# Fitting a Helical Minibinder to Staphylococcal Single-Stranded DNA-Binding Protein

A tyrosine on one strand of the single-stranded DNA-binding protein from Staphylococcus offers a partner both a ring to lie against and a hydroxyl for hydrogen bonding. Here that partner is an 83-residue minibinder.

Target: MLNKIVIVGRLTRNPQLAEKEGSEIASFSVATERNYNYQGQTQQAVDYIFCKAYGKIAINIAKYTKKGSLVGITGHMRSYKYEKDKQTHFMTELVVETIKFISNPNSNESSSSNQPTITDDFEGSPALQDHQLLSVTTDPQNQ

Starting binder: GFKELLRLLKYEPEEGVKELMEEKKEFDSEPEFLMYAMQVVPTFIELNEKDKEAIQRVIDAFEKVGGKEFSDRIAFLESFLKQ

Folding the sequences together gives this model.
């Protein structure tokens, strides 16, 4: 069965990291824009996607992103259900499988001469132009 | 931060709920805060799924210290315990 999500968007807040004996969890949300047609005109909408990441990816997200960071994410949707007032409610979230750290917001920290080598796959590697959009890995083939 | 909040919810759940309520001030809007707060509950469950007593204590703390705004989080925790 297929359950795959690919988005590009910006973190709405600083990511939140929880640690438990080698089980790291990062929680954050991503605002992503889309266009649609209405009466022949292009319209824009923003979707807010809850994301969760585990392990090394979670550590790296907490380390290298903040509110406004632009990221590319691949993963799968997971759902939870709960009962309230005799009604079933659903909550969904995107479980991150890969992440690309594309850019940080223009701030003193982001705009300084400090290297954007937060990850070895983000900038300090050979220039694959789409590398910044699609991958968090340091896979040599993608560099 | 989030790590400290989850620790408080486990070991000092009333203080954890109070801390979550104080974090509301850091958000631009109530809907944004409620979205953040709703992410806390599944994470807490994942970290403590074998400790149903800790989960029940968090339910009790939300009921005692929290307001009506936490009713979805209570329902989520209660639904987990029924499984």

The tyrosine is target Y82, which meets binder helices 3 and 5, while helix 1 lies along target residues 16 to 19. All structures and binding outcomes here are predictions, with no experimental measurement behind them.

Each mutant is compared with the current lead, initially the starting binder. Residues belong to the binder unless marked as the target's.

## F76M

With F76M, predicted affinity is essentially unchanged. The helix 5 phenylalanine rests against target Y80 and Y82, whereas methionine touches target Y82 and M91, apparently an even exchange of nonpolar contacts. The substitution is not kept.

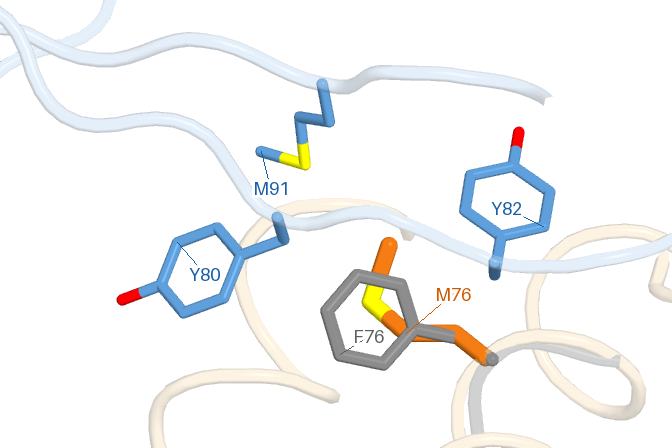
F76M beside target Y80, Y82 and M91, with the old side chain gray, the new one orange and target residues blue. Each close-up shows one of several predicted models, with close polar atoms joined by dashes; the text counts only contacts that most of the models share.

## P42L/T43V

The P42L/T43V mutant is expected to be a much stronger binder. Both positions lie in helix 3. Leucine keeps proline's contacts with target Y80 and M91, while valine stays against target I25 and gives up threonine's hydrogen bond to target K52.

Removing proline may steady the helix, and both new side chains plausibly suit their hydrophobic neighbours, but their contributions cannot be separated. This mutant becomes the current lead.

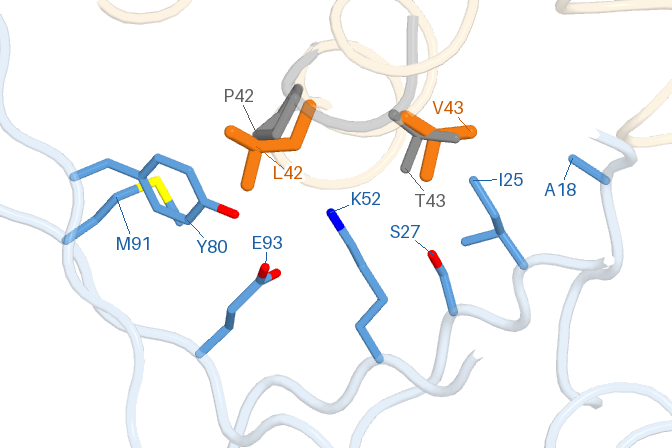
P42L/T43V near target I25, K52, Y80 and M91, with the old binder laid onto the new pose.

## K3R/E46R

Predicted affinity decreases sharply with K3R/E46R. In the current lead, K3 of helix 1 pairs with target E19, and E46 of helix 3 forms salt bridges with target K52 and R78. The mutant cannot be placed reliably, so its contacts are unknown, although an arginine facing that basic pair would probably be repelled.

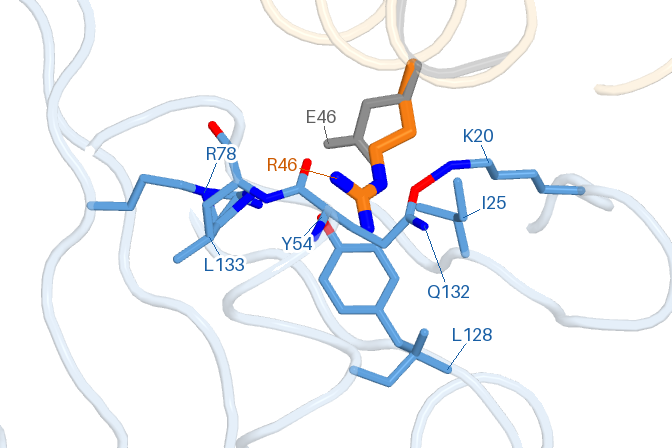
E46R overlaid on the earlier design's pose, near target I25, Y54 and R78.

## E46Q/F76T

The modelled interaction gets much weaker with E46Q/F76T. Glutamine preserves the hydrogen bond to target Y54 but, being neutral, loses the salt bridges to target K52 and R78. Threonine still reaches target Y82 but no longer target Y80. Lost charge pairing and reduced aromatic contact may both contribute.

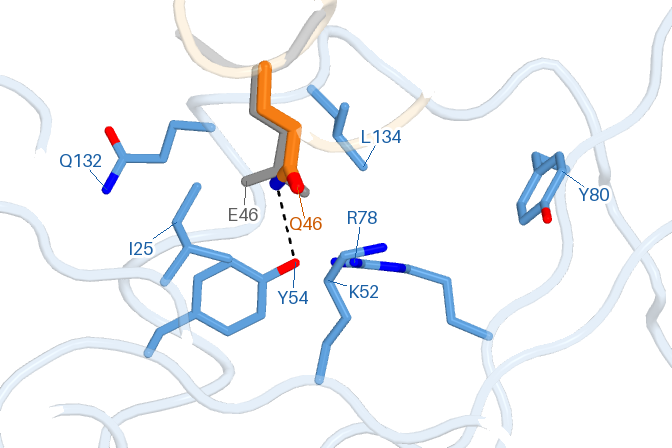
E46Q among target I25, K52, Y54 and R78.

## F2V

F2V is expected to give a weaker binder. Near the start of helix 1, phenylalanine spans target Q16, L17 and A18, and valine falls short of the alanine. Farther away, Q39 loses a hydrogen bond to the backbone of target F28. A short, branched side chain seems to cover too little of the strand.

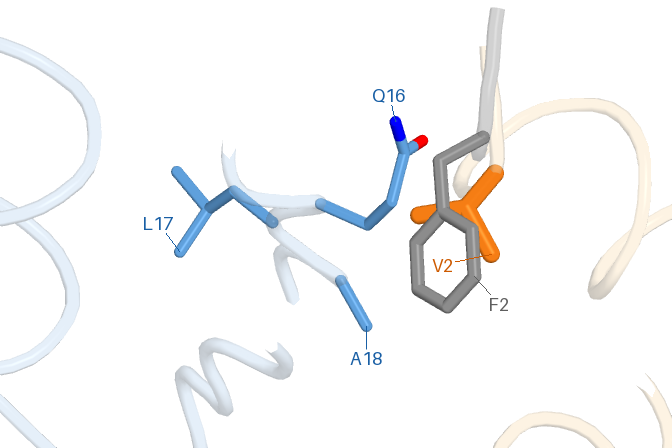
F2V alongside target Q16, L17 and A18.

## F76M/K82N

F76M/K82N leaves the modelled interaction about as strong as before. Methionine maintains the contacts with target Y80 and Y82 and adds target M91. Binder position 82, near the end of helix 5, makes no lasting contact as either lysine or asparagine. Neither substitution is adopted.

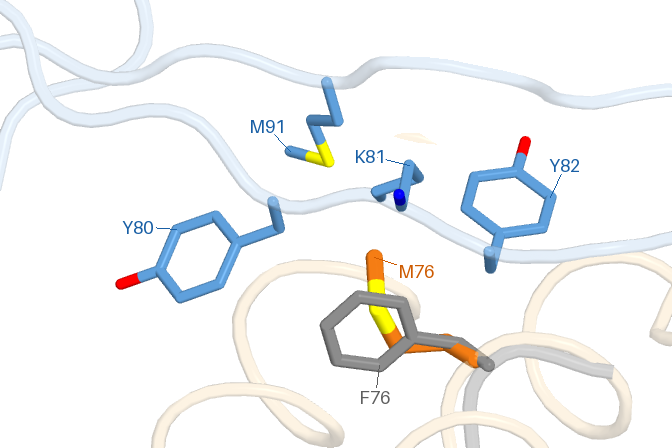
F76M with target Y80, K81, Y82 and M91.

## K3N

Predicted affinity increases with K3N. Lysine touches target L17 and forms a salt bridge with target E19. Asparagine instead hydrogen-bonds to the backbone of both and nestles against target A18 and E19, while L6 gains contact with target A18.

A short amide fastened to the main chain may seat helix 1 better than a flexible charge pair does. K3N joins P42L/T43V in the current lead.

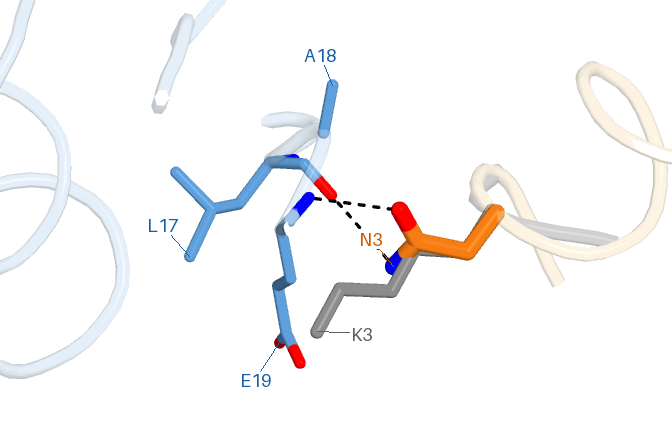
K3N beside target L17, A18 and E19.

## F27E/L42W

A much weaker binder is expected from F27E/L42W. The loop residue F27 leans on target R13, but glutamate finds no stable partner despite its complementary charge. Tryptophan retains leucine's contacts with target Y80 and M91 and extends to target T92 and E93, while E46 loses touch with target I25. The missing loop contact or crowding by the large ring could be responsible.

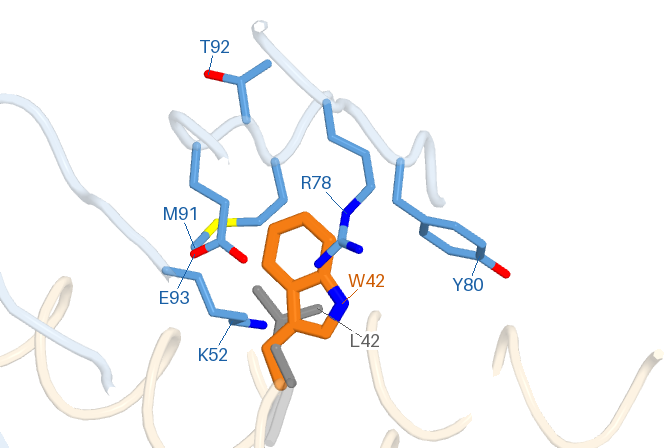
L42W amid target Y80, M91, T92 and E93.

## N3M/E46A

With N3M/E46A, the modelled interaction gets far weaker. No dependable placement emerges, so any explanation rests on the current lead. Methionine lacks the amide that bonds to the target backbone, and alanine can reproduce neither the salt bridges to target K52 and R78 nor the hydrogen bond to target Y54.

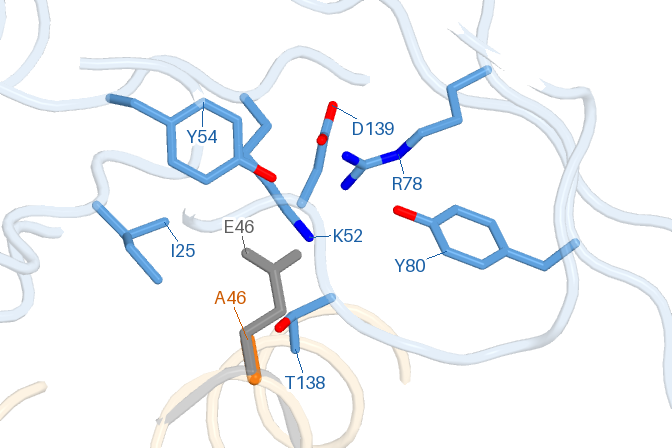
E46A superimposed on the earlier design's pose, near target K52, Y54 and R78.

## L6P/S79N

L6P/S79N brings a large decrease in predicted affinity. Position 6 loses its contact with target A18, F2 leaves target L17 and A18, and N3 loses its bond to target L17. In helix 5, asparagine keeps serine's contact with target Y82 and its hydrogen bond to the backbone of target E83. The losses cluster in helix 1, suggesting distortion by proline, although neither substitution is tested alone.

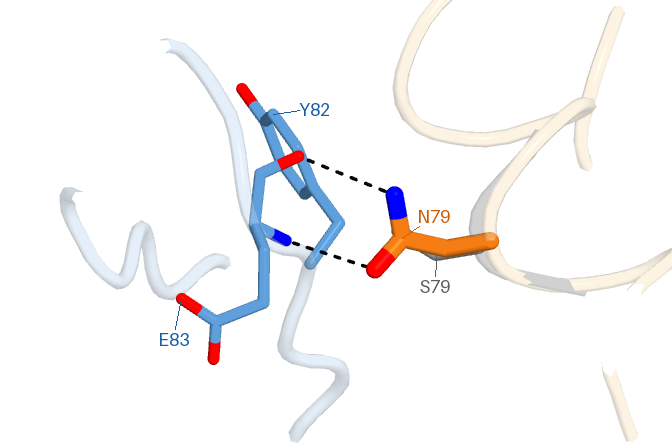
S79N next to target Y82 and E83.

## N3R/E46I

The N3R/E46I mutant is expected to be a far weaker binder. Its position on the target is too uncertain to assign contacts. Arginine replaces the compact amide bonded to target L17 and E19, and isoleucine would presumably leave target K52 and R78 without their acidic partner on the binder.

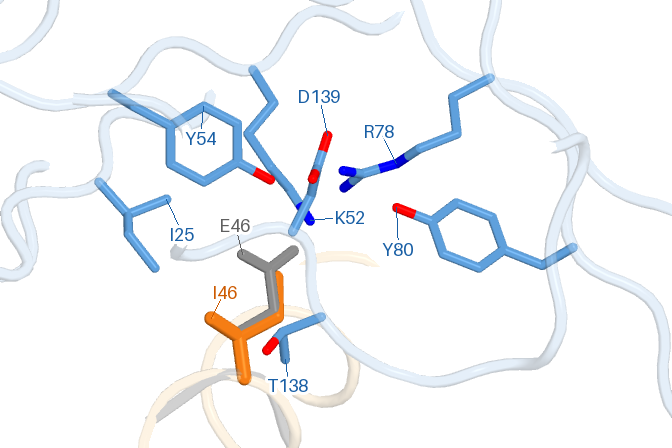
E46I laid onto the earlier design's pose, with target I25, K52, Y54 and R78.

## S71E/F76M

The modelled interaction gets stronger with S71E/F76M. In helix 5, glutamate lies against target K84 in place of serine's hydrogen bond, and methionine keeps the contacts with target Y80 and Y82. E46 also no longer sits close to the like-charged target E93.

Because F76M makes little difference in earlier backgrounds, S71E or the combination is the likelier cause. Attraction to the lysine may help, though E71 shows no salt bridge. Both substitutions enter the current lead.

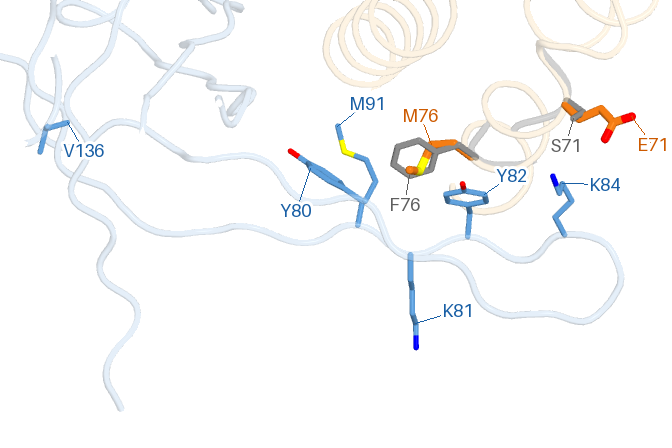
S71E/F76M near target Y80, Y82, K84 and M91.

## F2T/L42W

Predicted affinity decreases steeply with F2T/L42W. Threonine gains a hydrogen bond to target Q16 but gives up target A18. Tryptophan touches target Y80 and loses target M91, while M76 parts from target Y80 and N3 loses its bond to target L17. Too little bulk at position 2 and too much at 42 is a plausible reading.

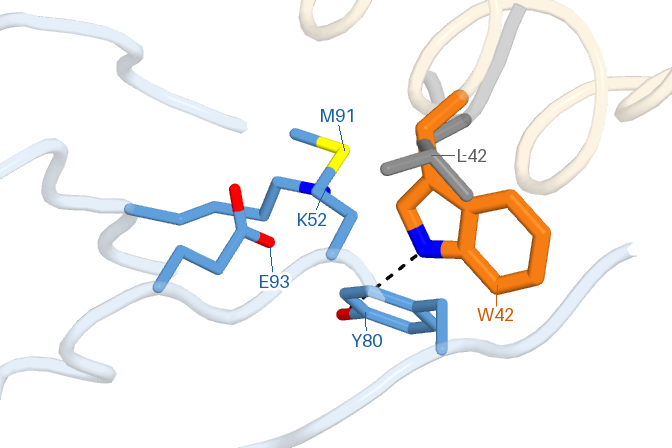
L42W with target K52, Y80, M91 and E93.

## F2L/F27D

F2L/F27D is expected to make a weaker binder. Leucine still spans target Q16, L17 and A18, yet N3 loses its bond to target L17 and L6 leaves target A18. Aspartate trades the ring's contact with target R13 for a salt bridge to target K67, and D28 pairs with target R13. These new charge pairs apparently fail to offset the losses.

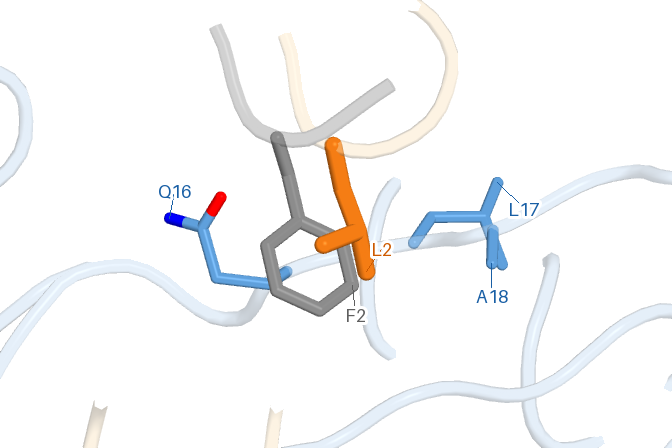
F2L against target Q16, L17 and A18.

## V43A/D72S

The modelled interaction gets weaker with V43A/D72S. Alanine only grazes target I25, where valine sits snugly. In helix 5, serine hydrogen-bonds to target K84 but lacks aspartate's salt bridge to that lysine and its hydrogen bond to target Y82. Either shortened side chain could account for the result.

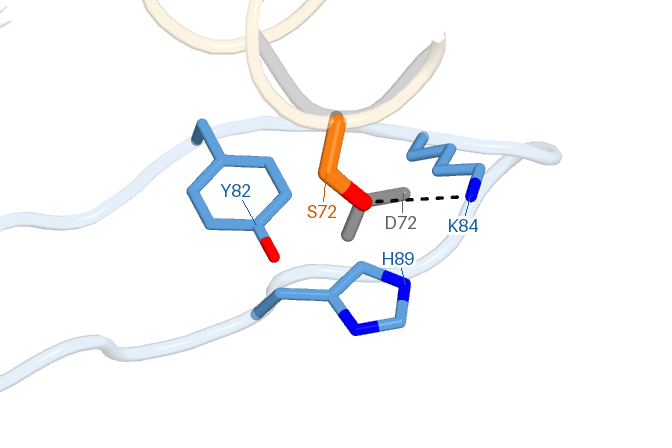
D72S near target Y82, K84 and H89.

## E32K/M76L

With E32K/M76L, predicted affinity decreases greatly. In the current lead, E32 of helix 3 just brushes target T12 and R13, and M76 lies against target Y80 and Y82. The mutant yields no trustworthy arrangement. Lysine might repel target R13, and leucine might fit the tyrosines poorly, but the known contacts do not explain so large an effect.

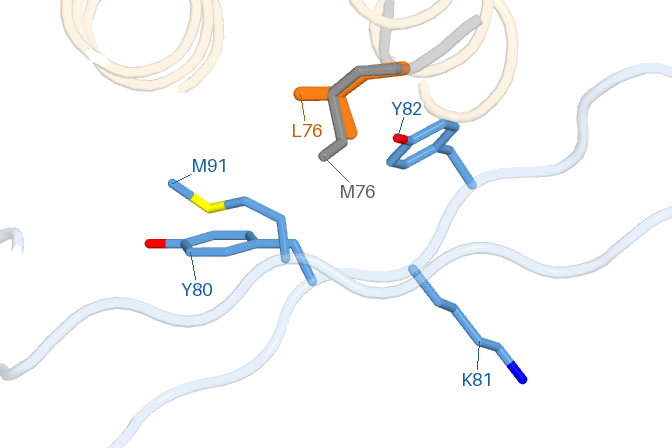
M76L overlaid on the earlier design's pose, beside target Y80, Y82 and M91.

## K3N/P42L/T43V/S71E/F76M

The best design overall carries K3N/P42L/T43V/S71E/F76M. It is expected to be a much stronger binder than the starting sequence, and its interface is modelled with confidence.

Final binder: GFNELLRLLKYEPEEGVKELMEEKKEFDSEPEFLMYAMQVVLVFIELNEKDKEAIQRVIDAFEKVGGKEFEDRIAMLESFLKQ

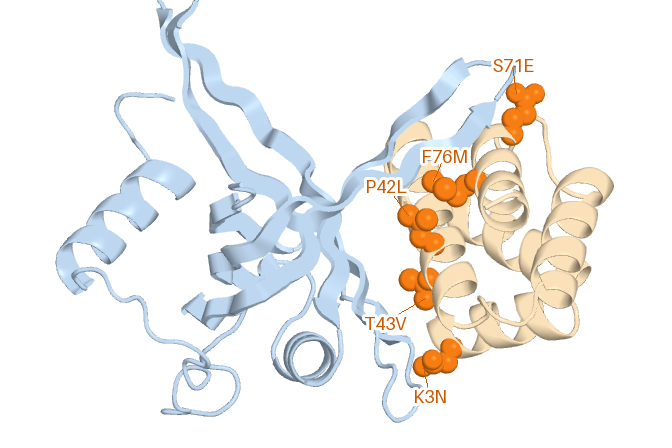
The final complex, with the target pale blue, the binder pale orange and side chains that differ from the start as orange spheres.

## What the target wants

In helix 3, the predictions favor glutamate at 46, paired with target K52 and R78 and hydrogen-bonded to target Y54. Every mutant that replaces it has far lower predicted affinity, although each carries a second substitution. Nearby, moderate hydrophobic side chains are preferred: leucine at 42 against target Y80 and M91, and valine at 43 against target I25.

In helix 1, the predictions favor phenylalanine at 2 to cover the strand, asparagine at 3 to bond with the target backbone, and leucine at 6 beside target A18. In helix 5, they favor acidic residues at 71 and 72 around target K84, with methionine or phenylalanine at 76 against the target's tyrosines. The loop fares best with F27 resting on target R13.

The predictions disfavor smaller side chains at 2. On the less direct evidence of paired substitutions, they also argue against losing the charge at 46, tryptophan at 42, proline at 6 or 42, acids at 27, trimming 43 and 72, and combining lysine at 32 with leucine at 76.